# Fitting a nanobody to a DUF2508 family protein

Covering a surface where greasy and charged side chains lie together is a chemical compromise: a binder must shield the hydrocarbon from water without leaving buried charges unpartnered. That was the problem posed by a largely helical site on a DUF2508 family protein from Paenibacillus. All structures and binding effects described here were computed, not measured.

Target sequence: MMTIWYSKKLRNQLRKERIRSELHAEIIEGVRLAHADWLRAQRMFEEAVGKDQVDYAIFLLEAAELNYQIQLKRAKQANVHRPDYDNDGEESGGAEGAATGEVL

Starting nanobody (VHH) sequence: QVQLVESGGGSVQAGGSLRLSCVASGDTLSILMLGWFRQAPGKEREGVAALIDVPGDTYYADSVKGRFTVSLDNAKNTVYLQMNSLKPEDTALYYCAASDRVSRLPLRPSSYDYWGQGTQVTVSA

Structure prediction before any mutation:
């Protein structure tokens, strides 16, 4: 009697933990992709020449920045913190506060 | 709707260390970016260190790289600035700042909407 009840409770808990782990991995990957797109859009803006190319690069940069913020908010709401998923992410861009790529 | 309170300032001799704390309250789940700024008398406020919460990416002014470390304790809604090897030129009023956006210029004051009142750090020769 109790053995069956314990086994069902344990299987349910392990399934919940697996689903949560898979959701967290999906959220982390979404953040990484959006961050990479944001950095690429920054480089495109820095390299743009001429009014039409600059105007296009500005729209791409703003869209990538918004999407990055969306993915970060999704991660924060899901309580996803401090993964070592970007340990060599030295960002370019000529901006103050270049990102560090150090592992913890 | 976010309040920031700094603490941990004080006087120290050159080569010493201090740890600043900034406790956030209010709508803290909206915060994506946190920064430390400083302002010496007669100078403009300048960025010292910043952190993007979720990935934990950190940013430092060149003048403090290798000496200062920014970190976040999400459970306490507290951001820290560990300041080692302090120099007289680090003397300033230090501010905590927060934003609900990310910026490619995380050390610019204009990237932040919420500010603390500041804590004084004085480094004597």
């Amino acid at each position: 009697m109790m053995t069956i009840w314990y086994s069902k409770k344990l299987r349910n808990q392990l399934r919940k933990e697996r689903i949560r782990s898979e959701l967290h991995a999906e959220i982390i990957e979404g953040v990484r992709l959006a961050h990479a797109d944001w950095l690429r859009a920054q480089r495109m803006f820095e390299e743009a020449v001429g009014k039409d190319q600059v105007d296009y690069a500005i729209f791409l940069l703003e869209a990538a920045e918004l999407n990055y913020q969306i993915q970060l908010k999704r991660a924060k709401q899901a309580n996803v913190h401090r993964p070592d998923y970007d340990n060599d992410g030295e960002e370019s861009g000529g901006a103050e506060g270049a990102a560090t790529g150090e592992v913890l | 709707q976010v309040q920031l309170v700094e603490s941990g300032g004080g006087s120290v001799q050159a080569g010493g260390s201090l740890r600043l704390s900034c406790v956030a309250s209010g709508d803290t789940l909206s915060i994506l970016m946190l920064g430390w700024f400083r302002q010496a008398p007669g100078k403009e406020r300048e960025g010292v260190a910043a952190l993007i919460d979720v990935p934990g990416d950190t940013y430092y002014a060149d003048s403090v790289k290798g000496r200062f470390t920014v970190s976040l304790d999400n459970a306490k809604n507290t951001v820290y600035l560990q300041m080692n090897s302090l120099k007289p030129e680090d003397t300033a009023l230090y501010y905590c700042a927060a934003s609900d956006r990310v910026s490619r210029l995380p050390l610019r004051p204009s990237s932040y909407d919420y500010w603390g009142q500041g804590t004084q750090v004085t480094v004597s020769a």

Numbering runs sequentially along each chain, not by an antibody scheme. At the start, the binder's CDR1 loop lay against target Q69, L72, K73 and K76; CDR2 reached L72, K76, R82 and Y85; and CDR3 met W38, Q42, Y68 and Q69. Every mutation was made in the binder, and each candidate was compared with the current lead, initially this starting design.

## 1. V102D

The V102D variant was predicted to bind far less avidly than the current lead. In CDR3, V102 had nestled against target W38, Y68 and Q69, with a backbone hydrogen bond to Q69. The aspartate variant could not be placed reliably. Burying a carboxylate beside aromatic rings would cost it its water, a plausible penalty here.

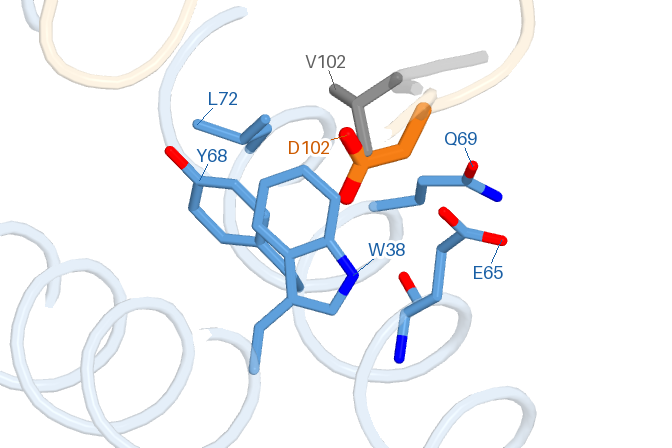
V102D, laid onto the earlier design's pose, with the old side chain gray, the new one orange and target W38, Y68 and Q69 among the blue residues. Only one of the repeated predictions is pictured each time, with dashes for its possible hydrogen bonds; some don't hold up in repeat predictions, and the text doesn't count them.

## 2. L32N and Y59Q

The computed verdict on L32N with Y59Q was much worse binding. L32, in CDR1, had rested against target Q69, L72 and K73, whereas Y59, in CDR2, had no consistent contact. No dependable pose emerged. Losing leucine's nonpolar surface was the likelier cause, although the mutations were not separated.

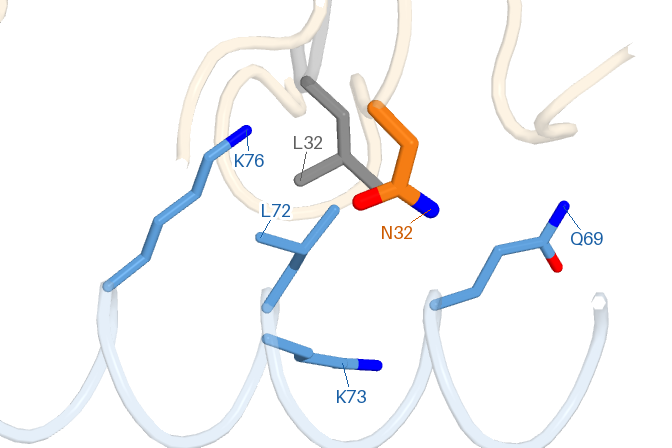
L32N with target Q69, L72, K73 and K76.

## 3. R101Y

With R101Y introduced, binding was expected to stay about the same. In CDR3, arginine had leaned on target Q69; tyrosine kept that contact, lay against E65 and hydrogen-bonded to it. But the binder moved, and its T28 and L29 lost target K76 while L32 traded Q69 for K76 and V102 gained L72. Gains and losses apparently cancelled, and R101 stayed.

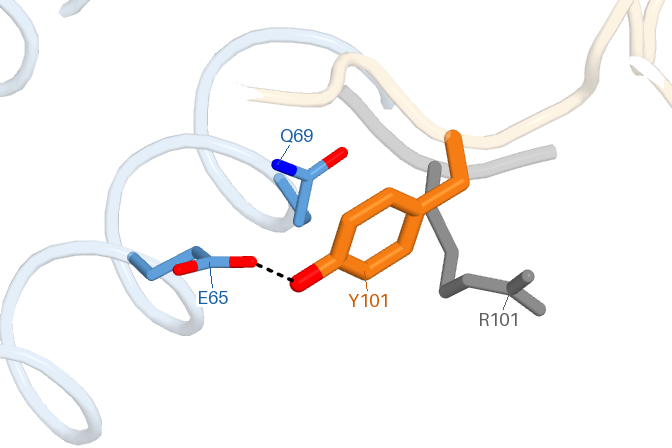
R101Y with target E65 and Q69.

## 4. S103L

On this prediction, S103L made binding weaker. The CDR3 serine had only grazed target W38 and E65, and the leucine variant had no trustworthy pose. Such faint contacts did not explain the loss. The mutation was set aside.

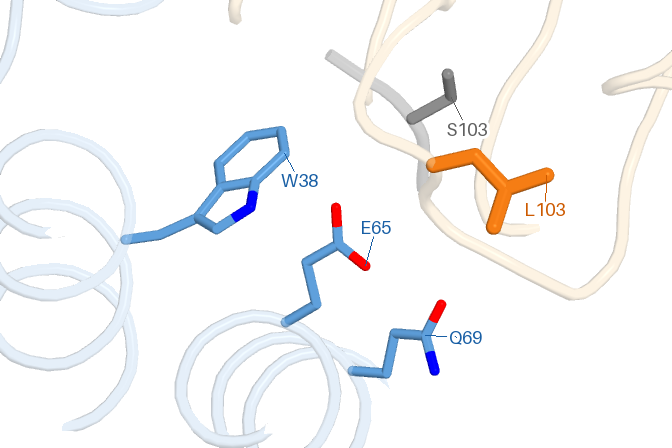
S103L with target W38, E65 and Q69.

## 5. L32F

When L32F was introduced, the model showed looser binding. Leucine's fit against target Q69, L72 and K73 gave way to an uncertain placement. Phenylalanine is also hydrophobic, so greasiness alone seemed insufficient: a broad, rigid ring may not fit where a branched chain did. L32 was retained.

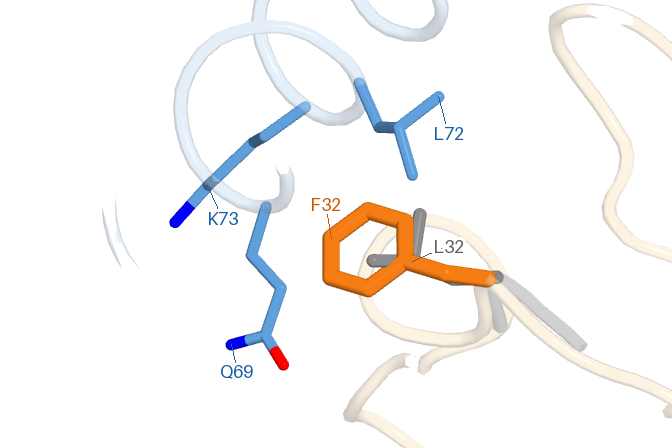
L32F with target Q69, L72 and K73.

## 6. R101S and V102W

Judged against the current lead, the R101S and V102W variant had a far looser predicted hold. Binder R101 had touched target Q69, and V102 had sat against W38, Y68 and Q69; the variant found no convincing pose. Tryptophan may have been too bulky, but shortening residue 101 could also have contributed.

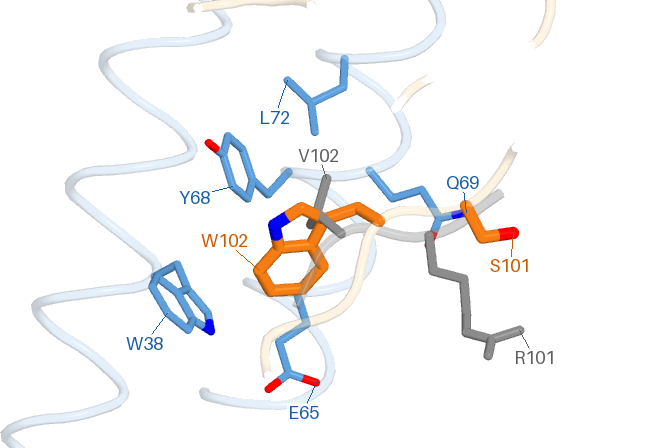
R101S and V102W with target W38, Y68 and Q69.

## 7. R101T and V102T

The variant carrying R101T and V102T was predicted to bind much less avidly. Again, a defined fit around target W38, Y68 and Q69 became unresolved. Threonine resembles valine in shape but swaps a methyl for a hydroxyl, which suggested that polarity was unwelcome at 102. The simultaneous loss of arginine left that unproven.

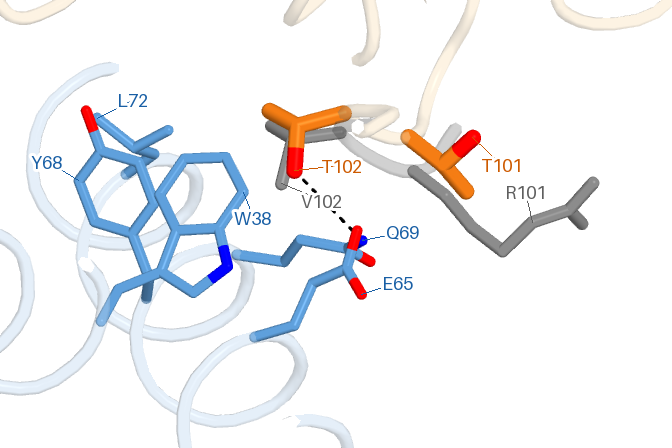
R101T and V102T with target W38, Y68 and Q69.

## 8. P55I

The computed verdict on P55I was improved binding. In CDR2, proline had touched target Y85 and made a backbone hydrogen bond to R82. In a shifted pose, isoleucine merely brushed V31, Y68, L72 and R82. These contacts did not explain the gain, though removing proline's ring may have let the loop settle differently. This candidate became the current lead.

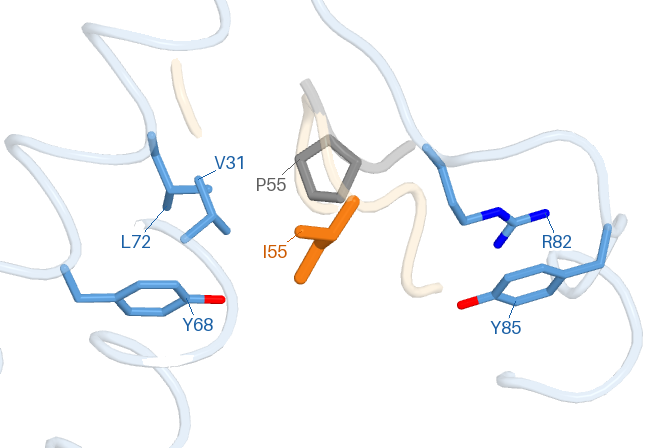
P55I with target V31, Y68, L72, R82 and Y85.

## 9. G56F

With G56F introduced, predicted binding stayed about the same. The CDR2 glycine had skimmed target R82; phenylalanine lay against H81 as the binder repositioned. The ring was accommodated, but perhaps buried too little surface to help. The current lead was unchanged.

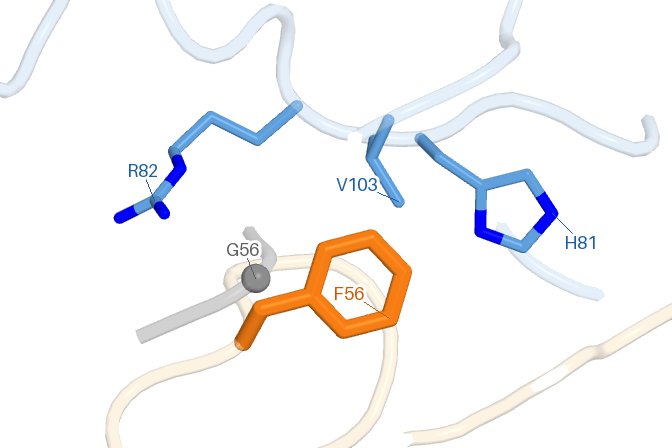
G56F with target H81 and R82.

## 10. I31Y and Y59L

On this prediction, I31Y with Y59L made no real difference to binding. Residue 31, in CDR1, kept its hydrogen bond to target K76, understandably, since that bond used the backbone. Y59, which in the current lead touched target G94 and A95, became a leucine that just reached E96 in an altered pose. Neither side chain appeared critical, and neither mutation was kept.

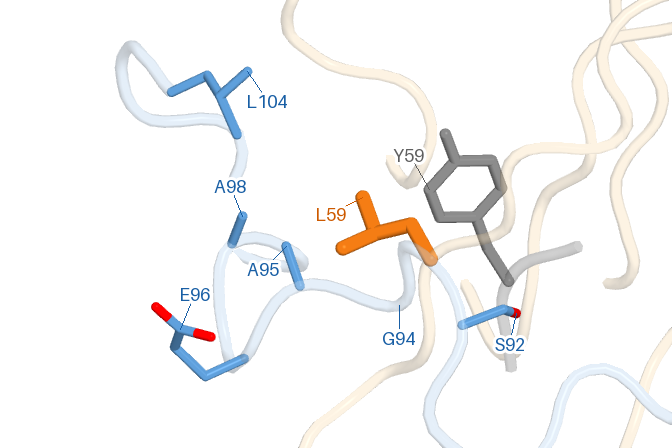
Y59L with target G94, A95 and E96.

## 11. D57E

When D57E was introduced, the model showed steady binding. The CDR2 aspartate had been in marginal contact with target R82; after the binder shifted, the longer glutamate was in equally marginal contact with H35. One weak contact replaced another, and D57 remained.

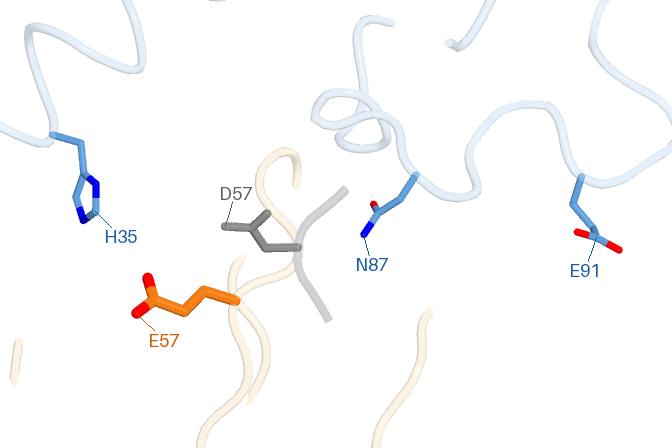
D57E with target H35, N87 and E91.

## 12. I55Y

Judged against the current lead, the I55Y variant's predicted hold was neither firmer nor looser. Where isoleucine had made glancing contacts, tyrosine pressed against target V31, H35 and R82, hydrogen-bonding to H35 and, through a backbone bond, to R82. Binder V54 gained H81 and D57 bonded to H35, but R104 lost W38. A richer CDR2 interface may have been offset in CDR3, and I55 stayed.

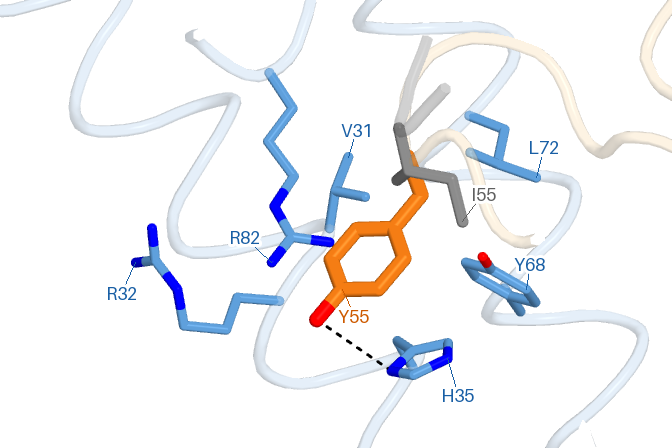
I55Y with target V31, H35 and R82.

## 13. I52T and S103L

The variant combining I52T and S103L was predicted to bind more avidly. In CDR2, I52 had lacked a regular partner, whereas threonine lightly touched target Y68 and L72. Residue 103 only grazed W38 before and after, but the binder resettled and its V102 gained E65.

S103L alone had fared worse in the starting design, so its effect may have depended on context, or I52T may have outweighed it. Both mutations entered the current lead.

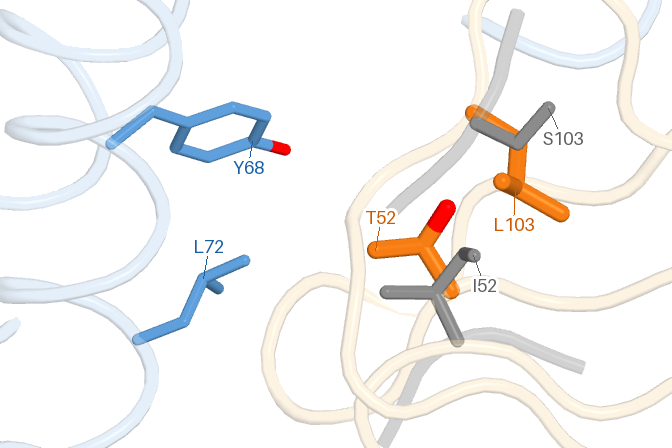
I52T and S103L with target Y68 and L72.

## 14. L29I and V54A

The computed verdict on L29I with V54A was worsened binding. In CDR1, isoleucine kept leucine's contact with target K76 and added Q77. In CDR2, alanine retained A75 and K76 but lost valine's contact with L72 and its main-chain hydrogen bond with R82.

In the new pose, binder L32 also left L72, while T52 gained L72 and I55 gained V31 and L72. Alanine may have underfilled its site, though its effect was not isolated. The pair was dropped.

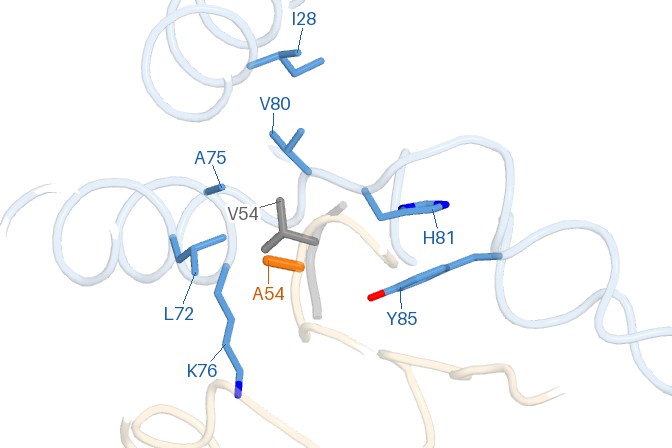
V54A with target L72, A75 and K76.

## 15. V54P and G56F

With V54P and G56F introduced, binding was expected to improve. Proline kept valine's contacts with target L72, A75 and K76 and added H81. Unable to donate a backbone hydrogen bond, it no longer paired with R82, but binder I55 took up that pairing and touched Y85.

Glycine had scarcely reached target Y85, whereas F56 settled among I28, V31, A75, V80, H81 and R82, with a backbone hydrogen bond to R82. Binder D57 gained a hydrogen bond to Y68, while L29 lost K76 and L32 lost L72.

G56F alone had been neutral in an earlier lead, so proline may have shaped the loop to seat the ring in this largely nonpolar pocket, although the background had also changed. Both mutations were carried forward.

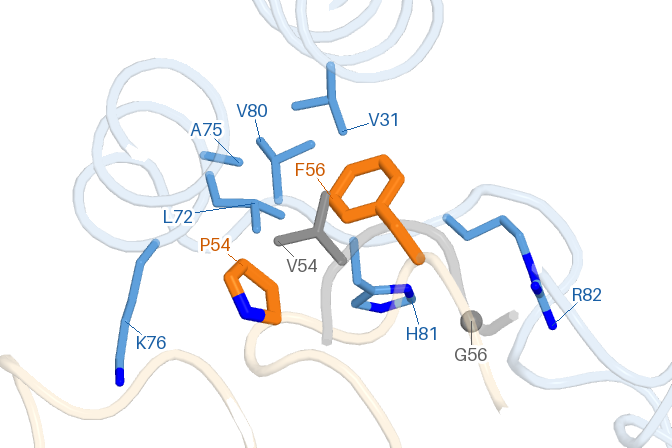
V54P and G56F with target V31, L72, A75, V80, H81 and R82.

## 16. P54R

On this prediction, P54R made binding far weaker. Arginine still touched target K76 and H81 and hydrogen-bonded to N79, H81 and the K76 backbone, but it gave up proline's contacts with L72 and A75. As the binder moved, I55 lost its main-chain bond with R82, F56 lost V80, D57 switched from Y68 to H35, and L29 regained K76. New hydrogen bonds apparently could not repay the disrupted nonpolar fit, and P54 was kept.

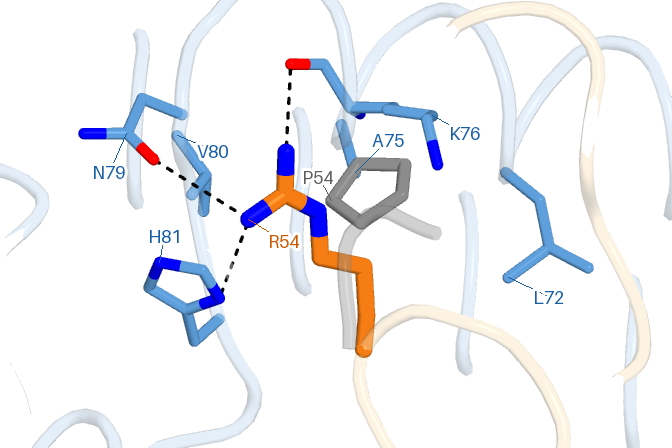
P54R with target L72, A75, K76, N79 and H81.

## 17. D57E

When D57E was introduced into this lead, the model showed tighter binding. Aspartate had hydrogen-bonded to target Y68; in an adjusted pose, glutamate lay against H35 instead. The same mutation had earlier been neutral, so the remodelled CDR2 may have put its extra methylene to better use. The contacts alone did not settle why, but the mutation was adopted.

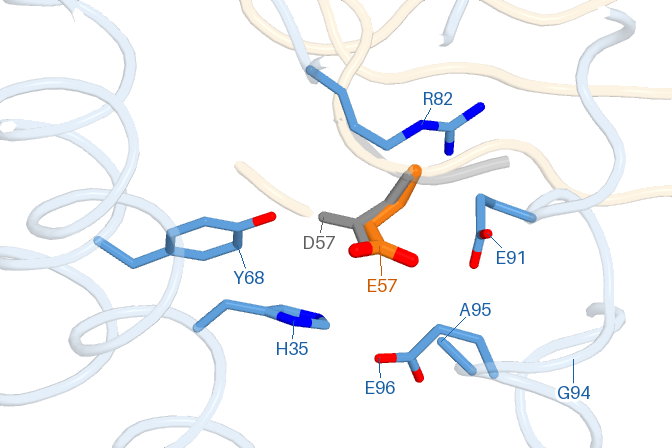
D57E with target H35 and Y68.

## The final design

Candidate 17 was the best overall, with a confidently modelled interface and far better predicted binding than the start. It carried I52T, V54P, P55I, G56F, D57E and S103L.

Final sequence: QVQLVESGGGSVQAGGSLRLSCVASGDTLSILMLGWFRQAPGKEREGVAALTDPIFETYYADSVKGRFTVSLDNAKNTVYLQMNSLKPEDTALYYCAASDRVLRLPLRPSSYDYWGQGTQVTVSA

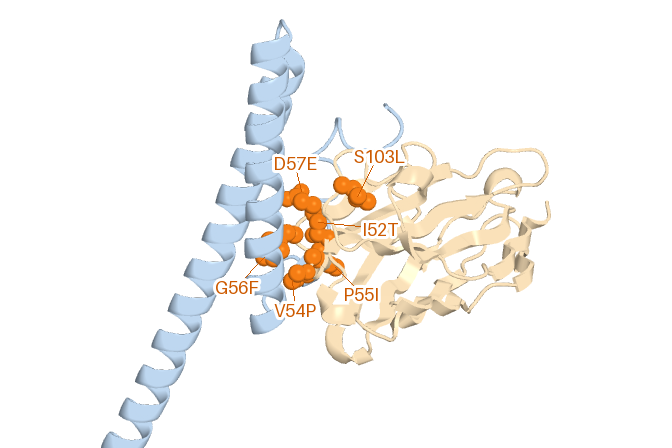
The final complex, with the target pale blue, the binder pale orange and the side chains that differ from the start as orange spheres.

## What this target wants from a binder

In CDR3, the predictions favored compact, nonpolar V102 against target W38, E65, Y68 and Q69. It was flanked by R101, which finally formed a salt bridge with E65 but had earlier been replaceable by tyrosine, and by R104 against W38 and Q42. In CDR1, they favored aliphatic L32 against Q69 and K73. Target K76 was held by backbone hydrogen bonds with binder T28 and I31 and a salt bridge with D53.

In CDR2, the predictions favored a cooperating set: compact P54 against target L72, A75 and K76; I55 pairing its backbone with R82; aromatic F56 against I28, V31, A75 and H81; and E57 reaching H35. T52 and L103 were supported only as a pair.

The predictions argued against aspartate at 102, phenylalanine at 32 and arginine at 54. Less certainly, because other mutations accompanied them, they disfavored tryptophan or threonine at 102, asparagine at 32 and alanine at 54. Overall, they favored well-fitted nonpolar side chains over extra hydrogen bonds, with each mutation judged alongside its neighbors.